Student: The target is an MmcQ/YjbR family DNA-binding protein from Pseudomonadota: MTSWQVAHELALSLPHAEERDHFGSPSFRVGGKIFAQLSKQSSKHDREAPRALVKLSSADQAALTLSDPETFSLVPSWGQHGWTYIELATADTSMLHDLLWQSWRLVAPRKWIAAHEARNRDFVR

The starting design is an 80-residue minibinder: MITAAERAEGERLLRYAREYINTDFDLSKPKQAALRAKAIEVYEKWRAAVEQGSEEWEVYFWAFWDVMDDAYELLFLEAQ

Modelled complex:
Amino acid sequence: MTSWQVAHELALSLPHAEERDHFGSPSFRVGGKIFAQLSKQSSKHDREAPRALVKLSSADQAALTLSDPETFSLVPSWGQHGWTYIELATADTSMLHDLLWQSWRLVAPRKWIAAHEARNRDFVR
Amino acid sequence: MITAAERAEGERLLRYAREYINTDFDLSKPKQAALRAKAIEVYEKWRAAVEQGSEEWEVYFWAFWDVMDDAYELLFLEAQ
Repeated sequence: MTSWQVAHELALSLPHAEERDHFGSPSFRVGGKIFAQLSKQSSKHDREAPRALVKLSSADQAALTLSDPETFSLVPSWGQHGWTYIELATADTSMLHDLLWQSWRLVAPRKWIAAHEARNRDFVR
Repeated sequence: MITAAERAEGERLLRYAREYINTDFDLSKPKQAALRAKAIEVYEKWRAAVEQGSEEWEVYFWAFWDVMDDAYELLFLEAQ
């Protein structure tokens, strides 16, 4: 279970993350590229379940949508891989945080990935 | 054929796309002008699909999403 507010805070916590609206939804960018989007908070009192959108590798997307289809689903009608819906009501917060990092890593400028990984990777040369 | 609700959603998204095309690019910069032209090309296919009630309009929406993702990266780099 992950609240909309926690998901929002987690997305902004990533290095160089900037929030900017995209097609009316809160979206989070690194180096200009979107790594996550959240459903907007209801403006009509509808009961639409909150969800996140992240970019995953083809392998991770396939594995997650197969193993947990209540939480993970493909973007409808889009045959390209990567963009994956995450239902926040069933999503574990630690798992969401890890997936936000994976999405960030897929789209961030290489120099920023390298800088982050160099700081965290001190055991191989 | 798409439903009336799906057509209305497509038209709503197209309004955002027109705003981005009209406001987000610096046309004095050749690479931005080229990406804007590509965005317009995809937009026109998307708009046509929505007008025709084609179930394929969402494919063009995501194609436009991808073009704009590249555009915003370029805008970021050229603003450095």

Where do they meet?

Tutor: The binder's three helices gather around Phe23, on a target loop. Helix 3 also runs past the target's Trp78, Leu53, Ile34, Lys33 and Trp112. All structures and binding outcomes here are computational estimates, with nothing measured.

Student: Each candidate alters the baseline, the best binder so far. What does Arg12 to Val do?

Tutor: It is predicted to bind far more weakly. Arg12, in helix 1, sits near the target's Lys40, so removing its positive charge might seem helpful. Yet no reliable pose emerges, which that contact doesn't explain.

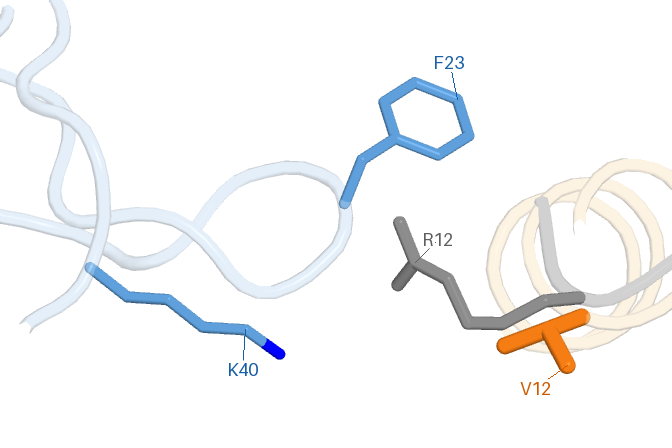
Arg12 to Val is overlaid on the baseline pose near target Phe23 and Lys40, with the old side chain gray, the new orange and target residues blue. Each close-up shows one of several predicted models, with close polar atoms joined by dashes; the description keeps to bonds found in a majority of the models.

Student: What about Trp62 to Val with Asp66 to Ser?

Tutor: The predicted effect is strongly negative. In helix 3, Trp62 rests against target Leu53, Val75, Trp78 and Trp83, while Asp66 touches Trp78. The candidate has no dependable placement, perhaps because smaller side chains leave this hydrophobic patch uncovered.

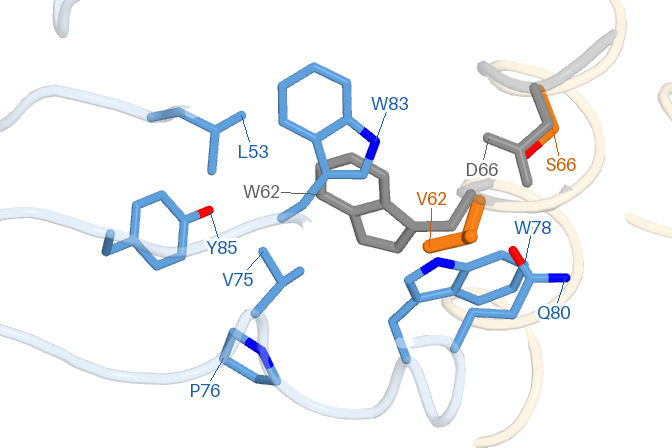
Trp62 to Val and Asp66 to Ser are overlaid near target Leu53, Val75, Trp78 and Trp83.

Student: And Tyr20 to Thr with Phe64 to Tyr?

Tutor: That pair comes out far behind in the prediction. Both original residues contact target Phe23, and Tyr20 hydrogen-bonds to its backbone. The new pose is uncertain; threonine may be too short, or the added hydroxyl at 64 unwelcome.

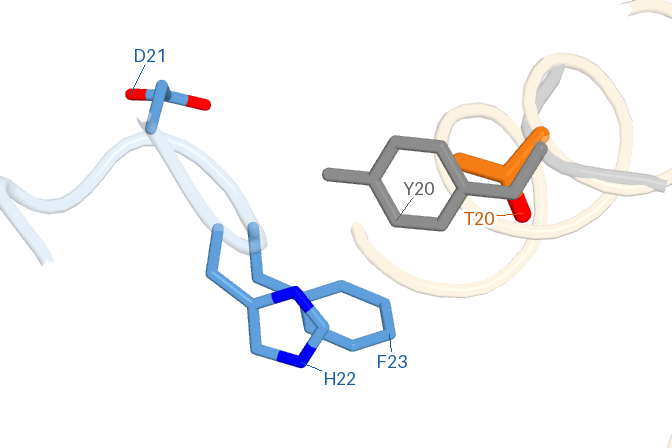
Tyr20 to Thr is overlaid near target Asp21, His22 and Phe23.

Student: How does Phe76 to Trp fare?

Tutor: It is predicted to bind more tightly and becomes the baseline. Near the end of helix 3, tryptophan keeps the contacts with target Gly31, Gly32 and Trp112 and adds Pro109. Its broader ring probably covers this surface better.

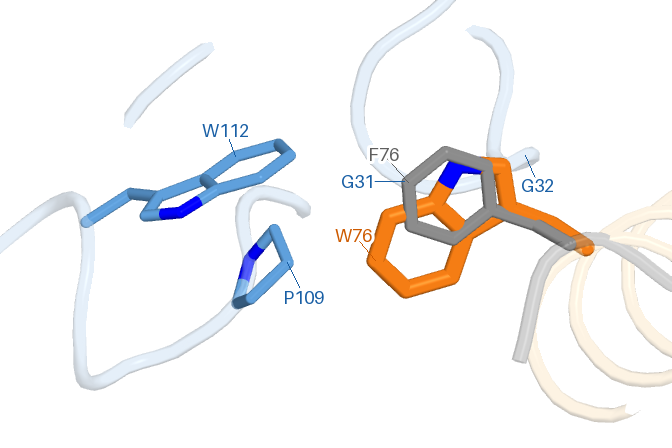
Phe76 to Trp is shown with target Gly31, Gly32, Pro109 and Trp112.

Student: Phe61 to Met with Asp66 to Glu?

Tutor: The predicted effect is strongly negative. Position 61 loses steady contact with target Phe23, and position 66 trades this baseline's hydrogen bond to target Gln80 for contact with Trp78. Binder Asp69 gains a salt bridge to target Arg29, while binder Trp65 loses target Gln37. Neither replacement can be blamed alone.

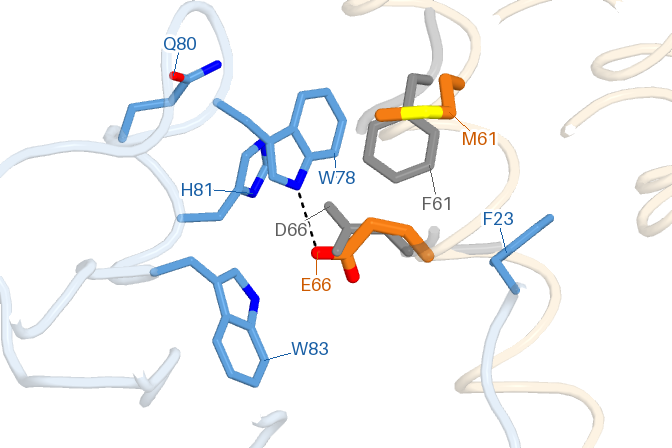
Phe61 to Met and Asp66 to Glu are shown with target Phe23, Trp78 and Gln80.

Student: Trp46 to Met with Phe64 to Met?

Tutor: This candidate comes out ahead in the prediction, and both replacements join the baseline. Position 46, in helix 2, gives up steady contact with target Phe23, while Met64 keeps it. Binder Met68 now reaches Phe23, binder Asp69 leans on target Ile34, and binder Trp65 gains a backbone hydrogen bond to target His22, though binder Arg12 loses one to Phe23's backbone. Together, the flexible methionines may let helix 3 settle closer.

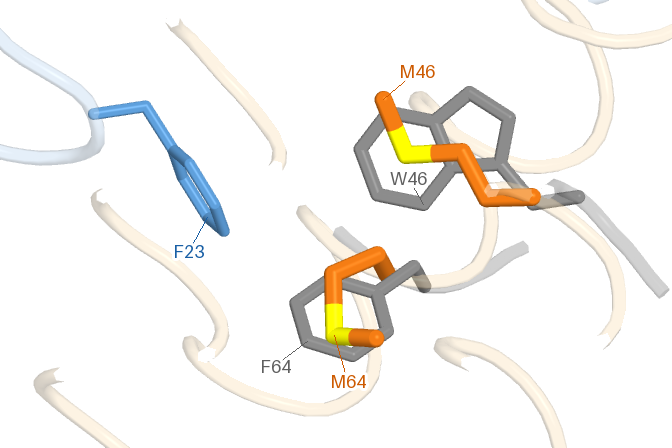
Trp46 to Met and Phe64 to Met are shown with target Phe23.

Student: What happens with Arg12 to Asp?

Tutor: It is predicted to bind much more weakly. Aspartate could attract target Lys40 where arginine would repel it, but no convincing complex forms. As with valine, that charge pairing fails to explain the result.

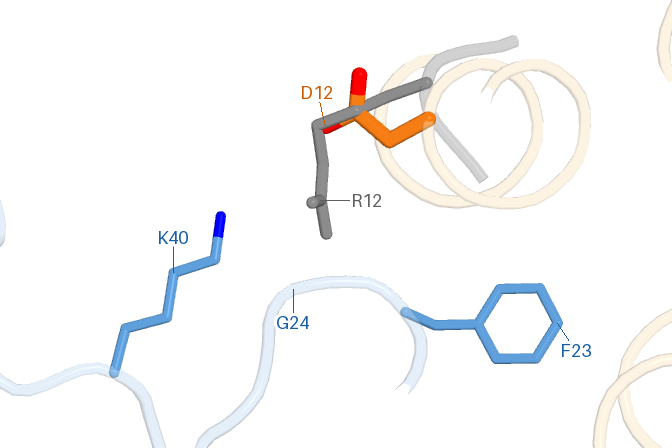
Arg12 to Asp is overlaid near target Phe23, Gly24 and Lys40.

Student: And Phe61 to Ile with Trp62 to Leu?

Tutor: They fall far behind in the prediction. Phe61 contacts target Phe23, and Trp62 covers target Leu53, Val75 and Trp78. Without the rings the pose is unreliable, suggesting that hydrophobicity alone is insufficient at one or both positions.

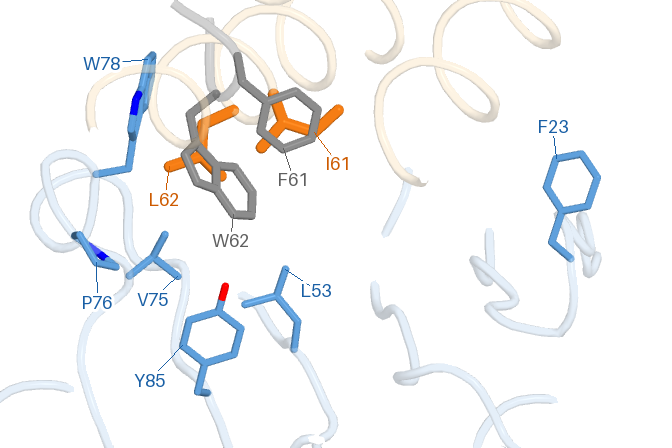
Phe61 to Ile and Trp62 to Leu are shown with target Phe23, Leu53, Val75 and Trp78.

Student: Asp69 to Lys with Trp76 to Thr?

Tutor: The predicted effect is strongly negative, with no trustworthy pose. Asp69 forms a salt bridge with target Lys33, which lysine would probably repel. Threonine also removes the ring lying against target Gly31, Gly32 and Trp112, so either replacement could matter.

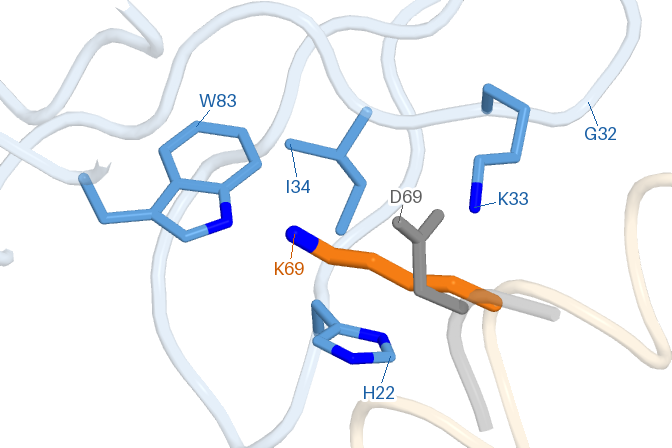
Asp69 to Lys is overlaid near target Lys33 and Ile34.

Student: What about Asp69 to Asn?

Tutor: Predicted binding is about unchanged, so the baseline stays. Asparagine loses the salt bridge but still touches target Lys33 and Ile34 and hydrogen-bonds to Ile34's backbone. The negative charge therefore seems dispensable.

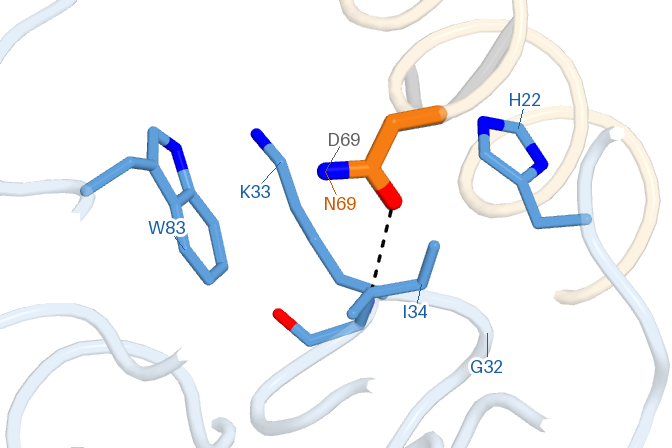
Asp69 to Asn is shown with target Lys33 and Ile34.

Student: Trp65 to Ile?

Tutor: It is predicted to bind far more weakly. From the middle of helix 3, Trp65 spans target His22, Phe23, Ile34, Gln37, Leu53 and Trp83. Isoleucine probably cannot fill that space, and the binder's placement becomes uncertain.

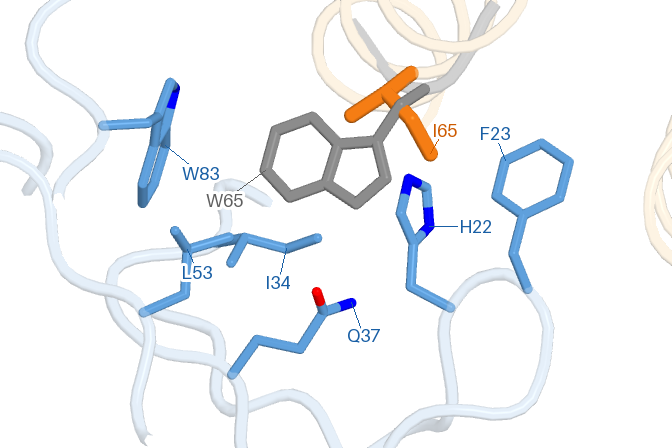
Trp65 to Ile is overlaid near target His22, Phe23, Ile34 and Leu53.

Student: How does Asp69 to Arg do?

Tutor: It comes out far behind in the prediction, without a clear pose. Since neutral asparagine is tolerated, the likely trouble is a long, positive side chain beside target Lys33, or loss of the hydrogen bond to target Ile34.

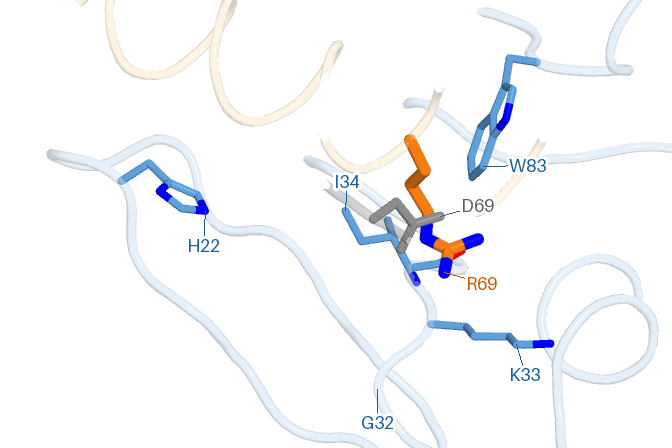
Asp69 to Arg is shown with target Lys33 and Ile34.

Student: And Met64 to Trp?

Tutor: The predicted effect is strongly negative. Met64 nestles against target Phe23, whereas tryptophan yields no reliable arrangement. Phenylalanine fits here in earlier baselines, so bulk is a likelier problem than aromaticity.

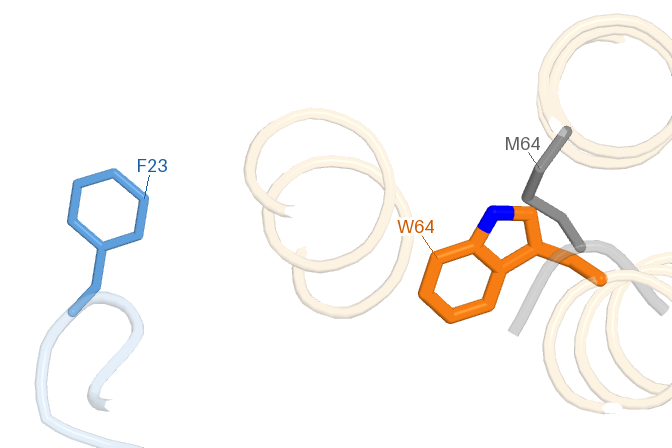
Met64 to Trp is shown with target Phe23.

Student: Met64 to Asp?

Tutor: This candidate is predicted to bind much more weakly and cannot be placed with confidence. Exchanging methionine's nonpolar contact for a charge against target Phe23 probably carries a high cost in shedding water.

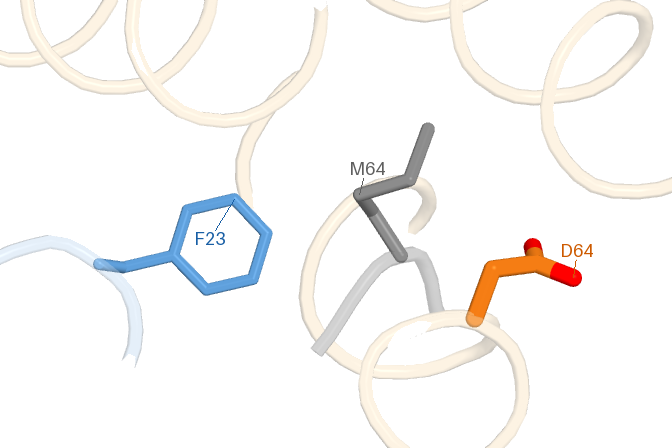
Met64 to Asp is overlaid near target Phe23.

Student: What about Asp24 to Ser with Asp70 to Pro?

Tutor: The prediction puts them far behind. Asp24, in a binder loop, forms a salt bridge with target Arg20, as Asp70 does with target Lys33. Both charges disappear, and proline may distort helix 3; either could explain the poorly defined pose.

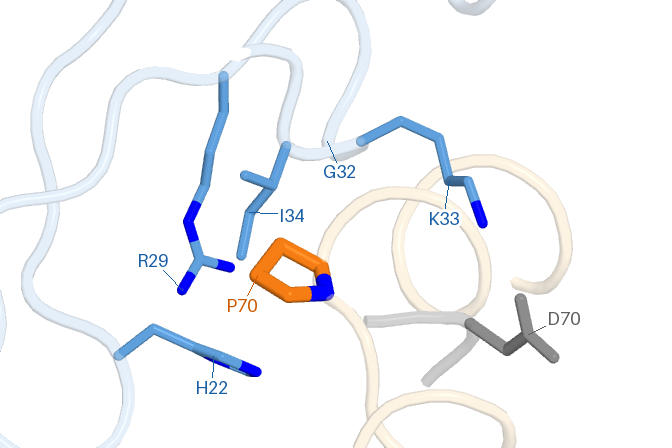
Asp70 to Pro is overlaid near target Arg29, Lys33 and Ile34.

Student: And Tyr16 to Leu?

Tutor: It is predicted to bind far more weakly. Tyr16, in helix 1, lies against target Phe23 and Gly24. Leucine gives no dependable pose, perhaps because this loop needs a flat ring against it.

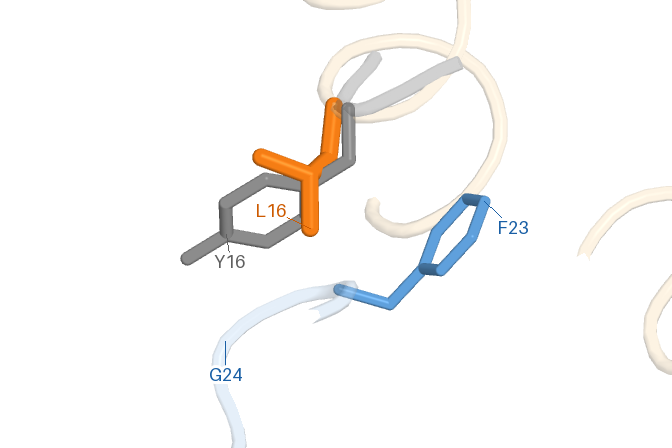
Tyr16 to Leu is overlaid near target Phe23 and Gly24.

Student: Which design is best overall?

Tutor: The one carrying Trp46 to Met, Phe64 to Met and Phe76 to Trp, which comes out far ahead of the start in the prediction: MITAAERAEGERLLRYAREYINTDFDLSKPKQAALRAKAIEVYEKMRAAVEQGSEEWEVYFWAMWDVMDDAYELLWLEAQ

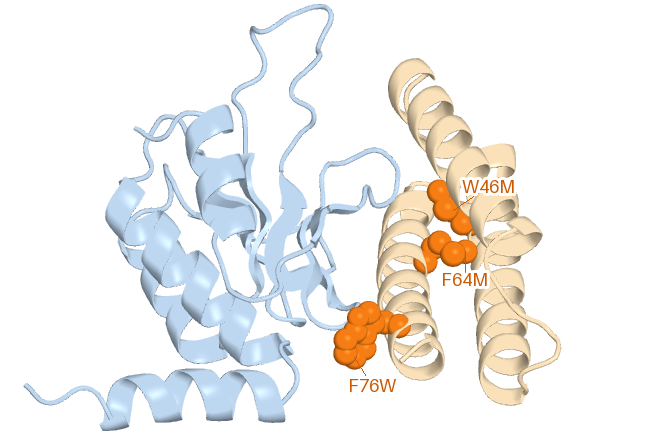
The final complex shows the target in pale blue and the binder in pale orange, with binder Met46, Met64 and Trp76 as orange spheres.

Student: What does this target want from a binder?

Tutor: The predictions favor an aromatic and nonpolar pocket around target Phe23, including binder Tyr16, Tyr20, Phe61 and Met64, with the methionines at 46 and 64 supported only as a pair. They favor large rings along helix 3: Trp62 on the hydrophobic patch, Trp65 at the center and Trp76 beside target Trp112. Binder position 69 suits a short hydrogen-bonding side chain, aspartate or asparagine.

They also favor keeping binder Arg12, for unclear reasons, and, on evidence from paired replacements, the aspartates at 24, 66 and 70. They disfavor shrinking the rings at 16 and 65, placing tryptophan or aspartate at 64, and putting a positive charge at 69, next to target Lys33.